# A nanobody against a BEN domain-containing protein

The target is a BEN domain-containing protein from Araneus ventricosus.

Target sequence: MKYRDLKKKYKLSKKNKEKVETENPDLVKIGQHLHIDKHRLALCRVTDFSKYTCDLMDVVFGRENLATSVLRGIKGTSKKVLDPNYVSDIQGHVACKFNVNVSLVRATMRNKLNSASKAVKCEKMQ

Starting nanobody, numbered sequentially along the chain: DVQLQASGGGSVQAGGSLRLSCVASQNIFSGSVTGWYRQVPGSQRERVALILDDATDYAGSVEGRFTISRDNAKNSIYLQMNNLKPEDSAVYYCRAYGSDDYWGQGTQVTVSS

Predicted structure:
Amino acid sequence: MKYRDLKKKYKLSKKNKEKVETENPDLVKIGQHLHIDKHRLALCRVTDFSKYTCDLMDVVFGRENLATSVLRGIKGTSKKVLDPNYVSDIQGHVACKFNVNVSLVRATMRNKLNSASKAVKCEKMQ
Amino acid sequence: DVQLQASGGGSVQAGGSLRLSCVASQNIFSGSVTGWYRQVPGSQRERVALILDDATDYAGSVEGRFTISRDNAKNSIYLQMNNLKPEDSAVYYCRAYGSDDYWGQGTQVTVSS
Repeated sequence: MKYRDLKKKYKLSKKNKEKVETENPDLVKIGQHLHIDKHRLALCRVTDFSKYTCDLMDVVFGRENLATSVLRGIKGTSKKVLDPNYVSDIQGHVACKFNVNVSLVRATMRNKLNSASKAVKCEKMQ
Repeated sequence: DVQLQASGGGSVQAGGSLRLSCVASQNIFSGSVTGWYRQVPGSQRERVALILDDATDYAGSVEGRFTISRDNAKNSIYLQMNNLKPEDSAVYYCRAYGSDDYWGQGTQVTVSS
């Protein structure tokens, strides 16, 4: 495959990707990486930043994944780390939307993870 | 049945200081976003300061002048208000977020020119 043929394939692939992203009216881009279904985003509670953060995390990651994951990996742990790009996108989005400190959003996300782990354990003990 | 009791309001001249206190009937402040709001008649309640763990957030109009703190042993949060201005005059409410929202009854702060 000649260089010009590879370059043409790259440009076409990039153009199709950009076209698909701009032509999908049901997706909303949040930050640099995150794309969310607009109807699921619209169901997130906007009454305060804490509820919005928790609902958004459920939409992006799902409750089961949240119950088994952490924000930052610790040496020797088997728990999964949430995608740091999505975590950063959520933090920046919420901080901007509600005009709150990013550190408060991050603390809220950490507490949501702790609560999700406890909730799953309670359900399994039924 | 969590009850929040706010106190420490009063009248001061501009440049003065006040310290608000909010006591909870149960241990609710250590695990929830908590803080202070204020309201001028005819307006909606405005966020003033929030705290969770070691993280804090302040409205731009009070940053550098107000300090929120928490004493988990006393089930209390505080708002130290320094260099008060007439625009700080309002009823101040404490709030605790959770599965239920809890509000204190409010304490009046009046700052004269």

All structures and binding effects here are computed rather than measured, and the predictions may be mistaken.

## Positions 50 and 32 in CDR2 and CDR1

Relative to the starting design, our initial baseline, L50V makes the predicted interaction with the target much weaker. The binder's Leu50, in CDR2, rests against the target's Phe49 and Leu104, two hydrophobic helix residues. With valine, the mutant has no reliable modelled placement. Valine is also hydrophobic, but it is shorter and branches next to the backbone, so it probably lacks the reach this surface requires.

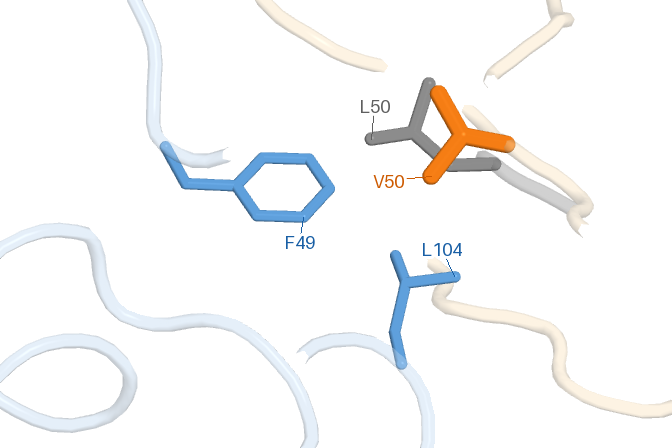
L50V beside the target's Phe49 and Leu104, with the old side chain in gray, the new one in orange and target residues in blue. In every panel, a dashed line is a polar contact in that particular model; the text counts only contacts that most of the models share.

L50G is predicted to leave the binder holding the target far less tightly. Glycine removes the side chain that meets the target's Phe49 and Leu104, and again no convincing complex emerges. Together, the two mutants suggest that position 50 needs enough nonpolar bulk to cover this patch.

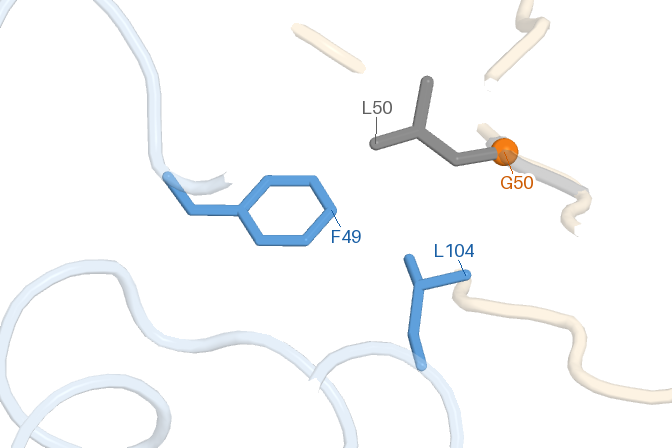
L50G laid onto the baseline's pose, with the target's Phe49 and Leu104.

S32N stabilizes the modelled complex. Neither serine nor asparagine at this CDR1 position keeps a steady contact with the target, so the contacts do not explain the gain. An effect on the loop's own shape is one possibility. The substitution is carried forward, and the Asn32 mutant becomes the baseline.

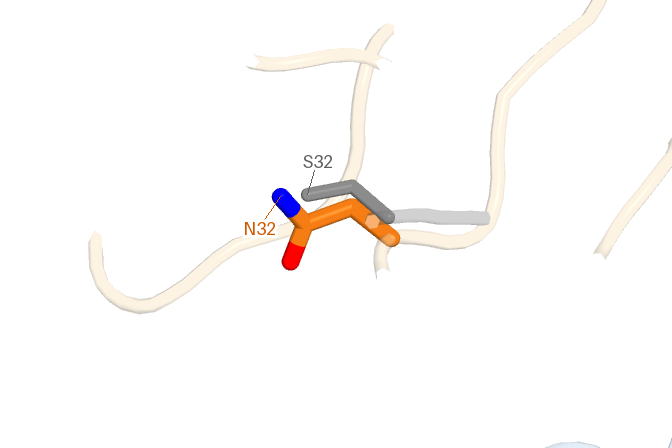
S32N, with no target residue near enough to be drawn.

## Helix and loop contacts across the three CDRs

L52Y yields a much weaker predicted binder. Leu52 of CDR2 lies against the target's Ala107, Thr108 and Asn111, along one face of a helix. The tyrosine mutant cannot be placed with confidence. A long, rigid ring with a polar tip may fit poorly where leucine sits close to the helix.

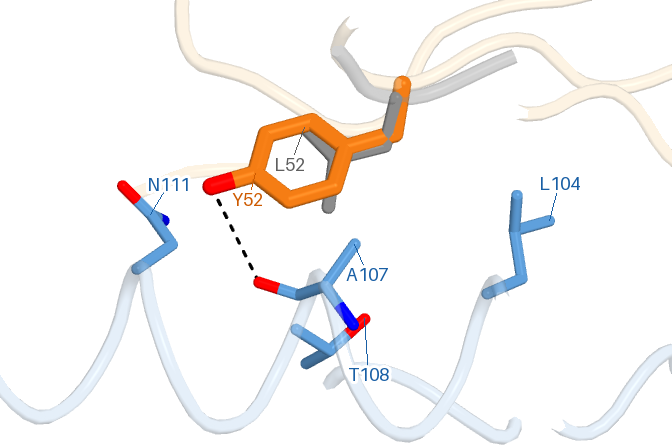
L52Y with the target's Leu104, Ala107, Thr108 and Asn111.

The expected effect of D57F is to weaken binding greatly. The binder's Asp57, also in CDR2, touches the target's loop residues Val100 and Asn101 and forms a hydrogen bond to the Asn101 backbone. A phenylalanine side chain cannot make that bond and needs more room, which may be why the mutant finds no dependable binding position.

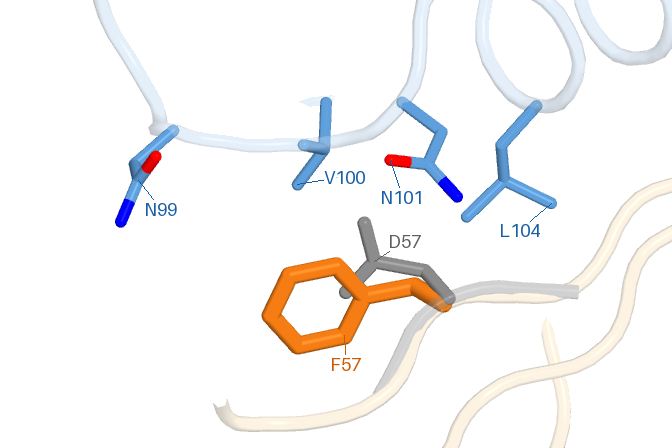
D57F laid onto the baseline's pose, with the target's Asn99, Val100, Asn101 and Leu104.

Compared with the baseline, G98D makes the computed interaction much weaker. Gly98 of CDR3 only grazes the target's Lys51. An aspartate might seem a natural partner for that lysine, but it forms no lasting contact with the target. The loss may instead reflect the removal of glycine, which permits backbone angles that other residues adopt poorly.

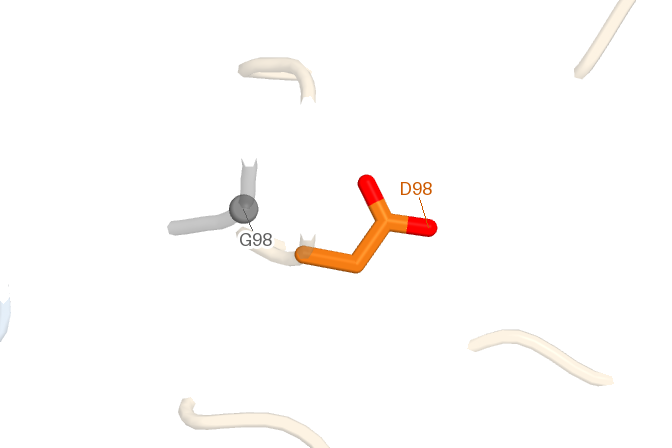
G98D, with no target residue within drawing range.

D57G probably leaves the binder far less tightly bound, according to the prediction. The side chain that meets the target's Val100 and Asn101 is gone, and the mutant's placement becomes uncertain. Glycine adds no bulk, so crowding alone cannot account for the sensitivity of position 57. Aspartate appears to contribute something of its own.

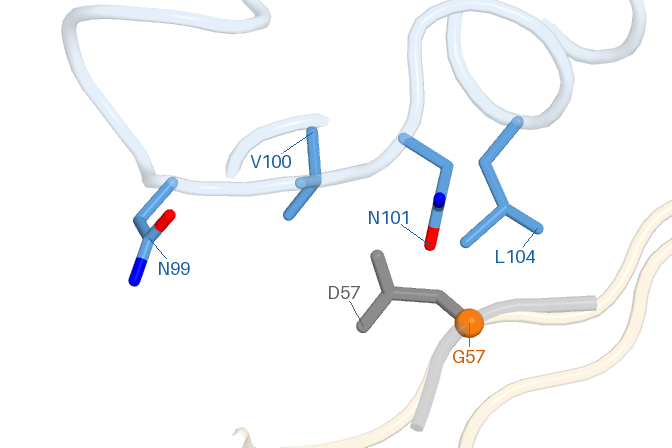
D57G with the target's Asn99, Val100, Asn101 and Leu104.

G98I strongly destabilizes the predicted complex. Like glycine, isoleucine only brushes the target's Lys51. The binder's Gly31 gains a backbone hydrogen bond to the target's Asn111, so the contacts give no reason for the loss. That a charged and a hydrophobic replacement both fare badly suggests that CDR3 needs glycine's small size or flexibility here.

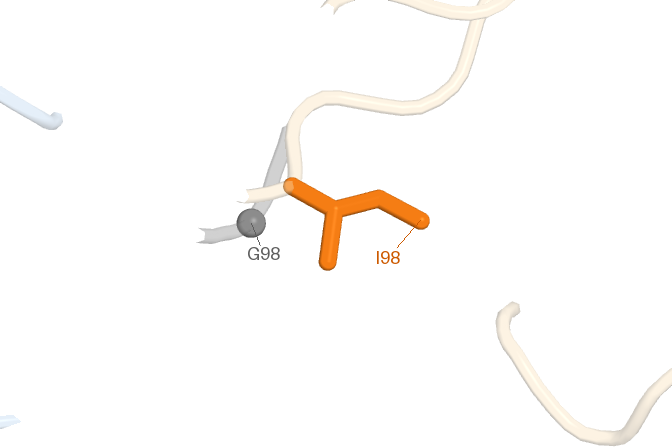
G98I, shown without target residues because none is close enough.

V33D is expected to make the nanobody a much poorer binder. Val33 of CDR1 sits against the target's Phe49, and the aspartate mutant settles into no trustworthy arrangement. Burying a carboxylate against an aromatic ring costs it favorable interactions with water, a likely penalty at this nonpolar contact.

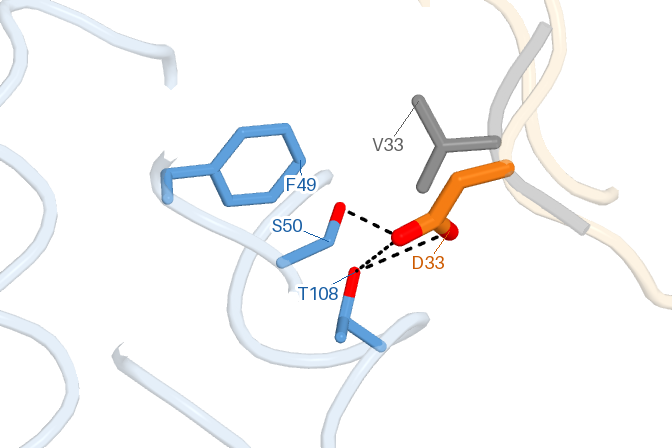
V33D with the target's Phe49, Ser50 and Thr108.

L52F sharply weakens predicted binding. Leucine's fit against the target's Ala107, Thr108 and Asn111 gives way to a complex that cannot be modelled reliably. Phenylalanine lacks tyrosine's hydroxyl yet also fares badly, which points to the size and shape of the ring as the shared problem.

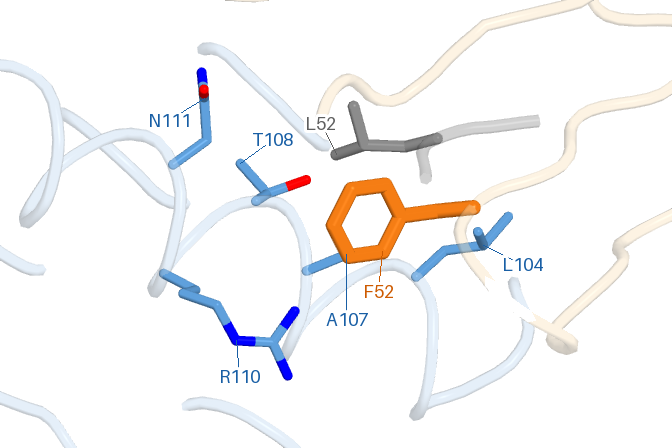
L52F with the target's Leu104, Ala107, Thr108, Arg110 and Asn111.

Against the baseline, A55N gives a much weaker predicted interaction. Ala55 of CDR2 nestles against Ser103 and Leu104 of the target helix. With asparagine, no clear binding position is found. The larger, polar amide probably suits this close approach less well than a methyl group, although one mutant cannot separate size from polarity.

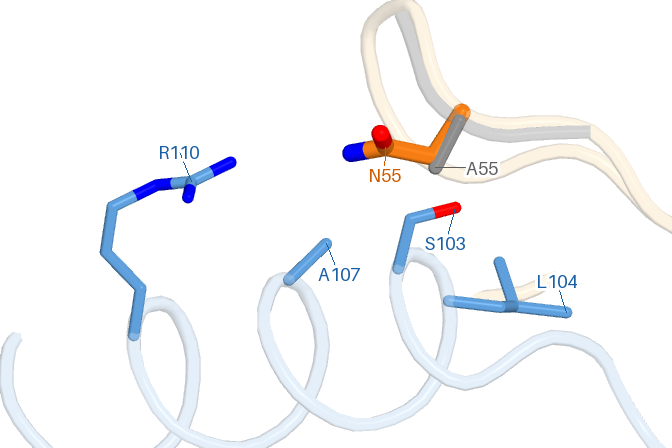
A55N with the target's Ser103, Leu104, Ala107 and Arg110.

## CDR3 and CDR1 around the target's Asp48 and Phe49

Y97G is predicted to leave the binder holding the target about as tightly as before. Tyr97 of CDR3 lies against the target's Asp48 and Ser50. Glycine keeps no steady contact, while the binder's Val33 picks up one with Ser50. Either tyrosine contributes little overall or the new contact offsets its removal. The baseline keeps Tyr97.

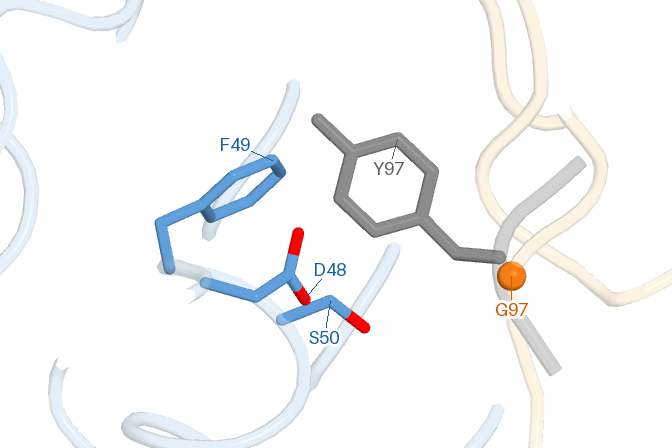
Y97G with the target's Asp48, Phe49 and Ser50.

V33R greatly destabilizes the computed complex. A long, positively charged side chain replaces the compact valine beside the target's Phe49, and the mutant has no secure placement. Since charges of both signs are unfavorable, position 33 seems to call for a small nonpolar residue.

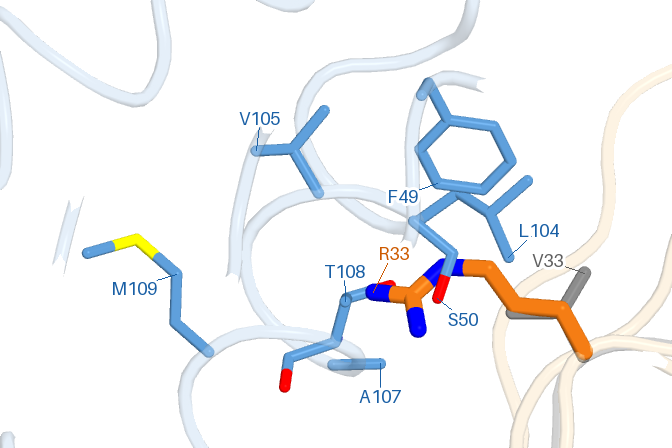
V33R laid onto the baseline's pose, with target residues including Phe49, Ser50, Leu104 and Thr108.

T34P leaves a far weaker binder in the prediction. Thr34 of CDR1 has no steady contact with the target, yet the proline mutant cannot be positioned reliably. The effect is presumably structural: proline restricts the backbone and removes an amide hydrogen, which could distort the strand that supports the neighboring Val33.

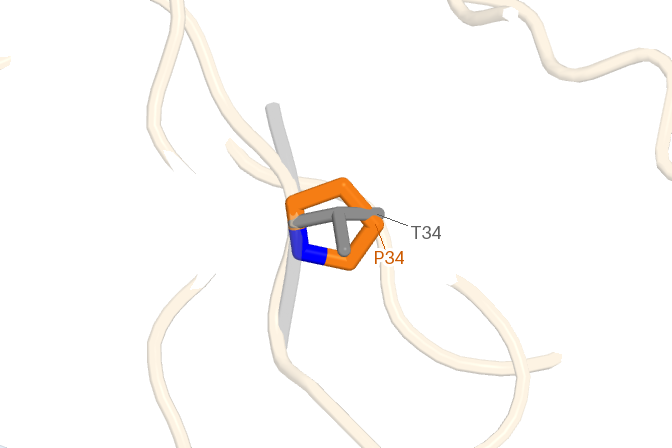
T34P, with no target residue close enough to appear.

What R95D is predicted to do to binding is weaken it severely. Arg95 of CDR3 forms a salt bridge with the target's Asp48, though it also lies near the like-charged Lys51. The aspartate mutant gives no credible complex. Reversing the charge would turn attraction to Asp48 into repulsion, and any benefit near Lys51 apparently falls short of compensating.

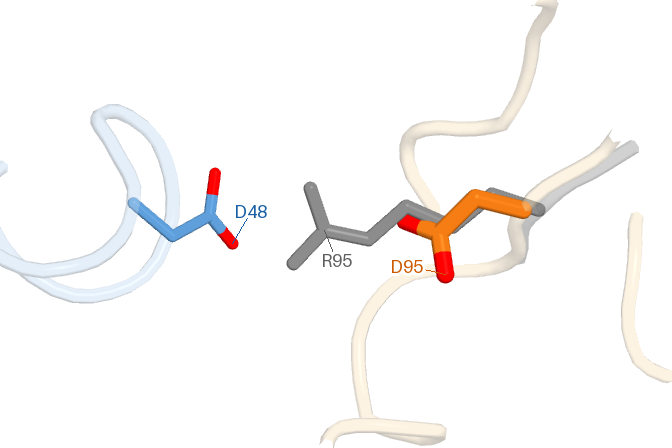
R95D with the target's Asp48.

Relative to the baseline, Y97F makes the predicted interaction stronger. Phenylalanine retains tyrosine's contacts with the target's Asp48 and Ser50 and adds one with Phe49, while the binder's Leu52 loses touch with the target's Asn111. Without the hydroxyl, the ring may settle better against Phe49. This would also explain why tyrosine offers no clear advantage over glycine. The new baseline carries both Asn32 and Phe97.

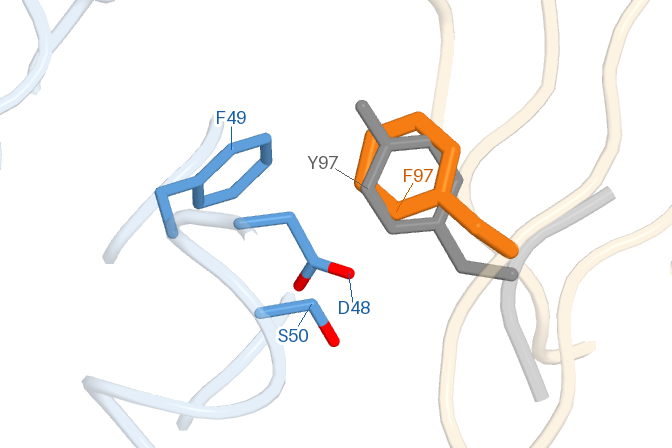
Y97F with the target's Asp48, Phe49 and Ser50.

## Side-chain shape in CDR2 and CDR3

L52S is expected to leave the binder much less tightly attached. Leucine contacts the target's Ala107 and Thr108, whereas serine only skims Leu104, and the nanobody shifts position. The binder's Val33 loses the target's Phe49, and its Ala55 loses Ser103 and Leu104. New contacts form, including a hydrogen bond from the binder's Tyr37 to Asp48, and its Arg47 and Leu50 now meet Val100 and Phe49, respectively. With both aromatic rings and serine disfavored, a medium-sized aliphatic side chain seems to be what seats CDR2 on the helix.

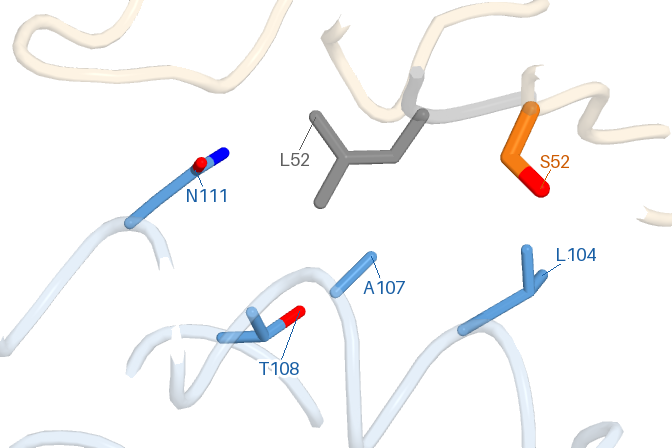
L52S with the target's Leu104, Ala107, Thr108 and Asn111.

F97I markedly destabilizes the predicted complex. Phenylalanine spans the target's Asp48, Phe49 and Ser50, but isoleucine reaches only Asp48. Elsewhere the binder's Gly31 and Leu52 gain contacts with the target's Asn111, without making up the difference. Hydrophobicity alone seems insufficient at position 97, and the flat ring is probably what fits. Because glycine was tolerated in place of tyrosine, isoleucine's branched shape may also impose a cost of its own.

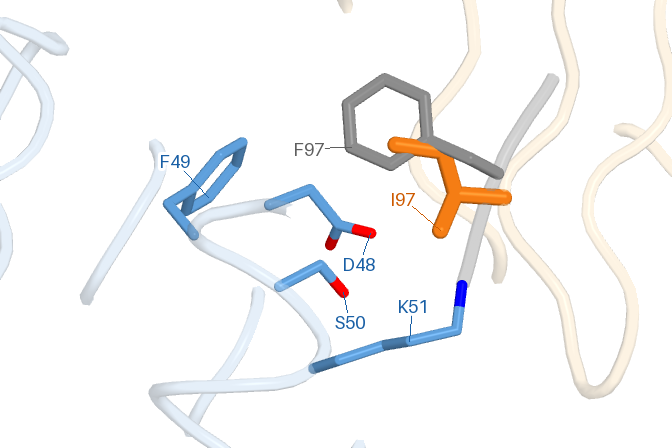
F97I with the target's Asp48, Phe49, Ser50 and Lys51.

D57T makes the nanobody a much weaker predicted binder. Threonine preserves aspartate's contact with the target's Asn101, including the hydrogen bond to its backbone, and also touches Val100 and Leu104. The contacts therefore do not explain the loss. All three replacements at position 57 remove a carboxylate, so its charge or hydrogen-bond geometry may be what matters.

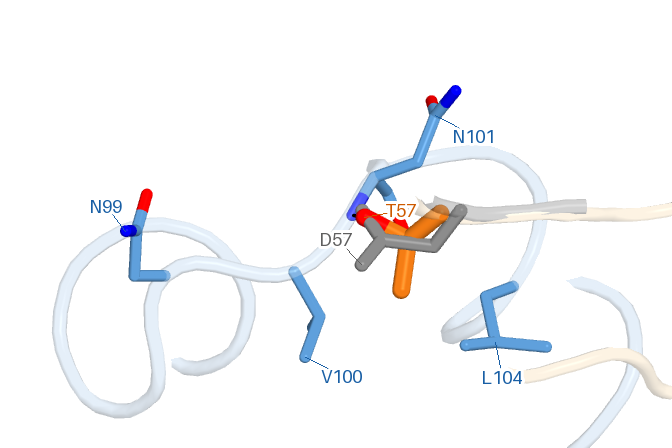
D57T with the target's Asn99, Val100, Asn101 and Leu104.

## What the target asks of a binder

The best design carries S32N and Y97F. It is predicted to bind far better than the starting nanobody, and its interface is modelled with confidence.

Final sequence: DVQLQASGGGSVQAGGSLRLSCVASQNIFSGNVTGWYRQVPGSQRERVALILDDATDYAGSVEGRFTISRDNAKNSIYLQMNNLKPEDSAVYYCRAFGSDDYWGQGTQVTVSS

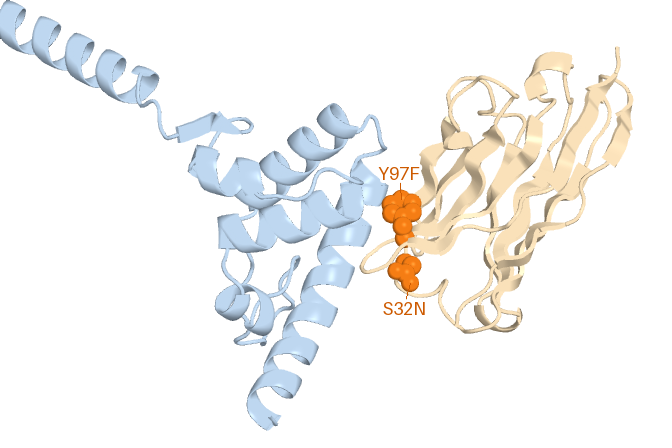
The whole final complex, with the target in pale blue, the binder in pale orange and the side chains that differ from the start as orange spheres.

The predictions favor closely fitted nonpolar side chains over the target's helices. In the final design, the binder's Val33 and Phe97 meet the target's Phe49, with Phe97 also covering Asp48 and Ser50. In CDR2, Leu50 meets Leu104, Leu52 meets Ala107 and Thr108, and Ala55 meets Ser103 and Leu104. These sites appear selective for shape: a compact residue at 33, leucines at 50 and 52, a very small residue at 55 and an aromatic ring without a hydroxyl at 97.

Polar contacts border this surface. The predictions favor aspartate at binder position 57, hydrogen-bonded to the backbone of the target's Asn101, and glycine at 98, whose backbone bonds to Lys51 in the final model. The binder's Arg47 and Thr56 add hydrogen bonds to the target's Asn99 and Asn101, respectively, but neither is tested by substitution. Arginine is preferred to aspartate at 95, although its salt bridge with Asp48 is not among the final contacts. Asparagine is preferred to serine at 32 despite making no steady contact.

The predictions disfavor charge at binder position 33, proline at 34, shorter side chains at 50, aromatic rings or serine at 52, asparagine at 55 and isoleucine at 97. They also argue against replacing Asp57 or Gly98 or reversing the charge at 95, even when the replacement seems to offer an extra contact.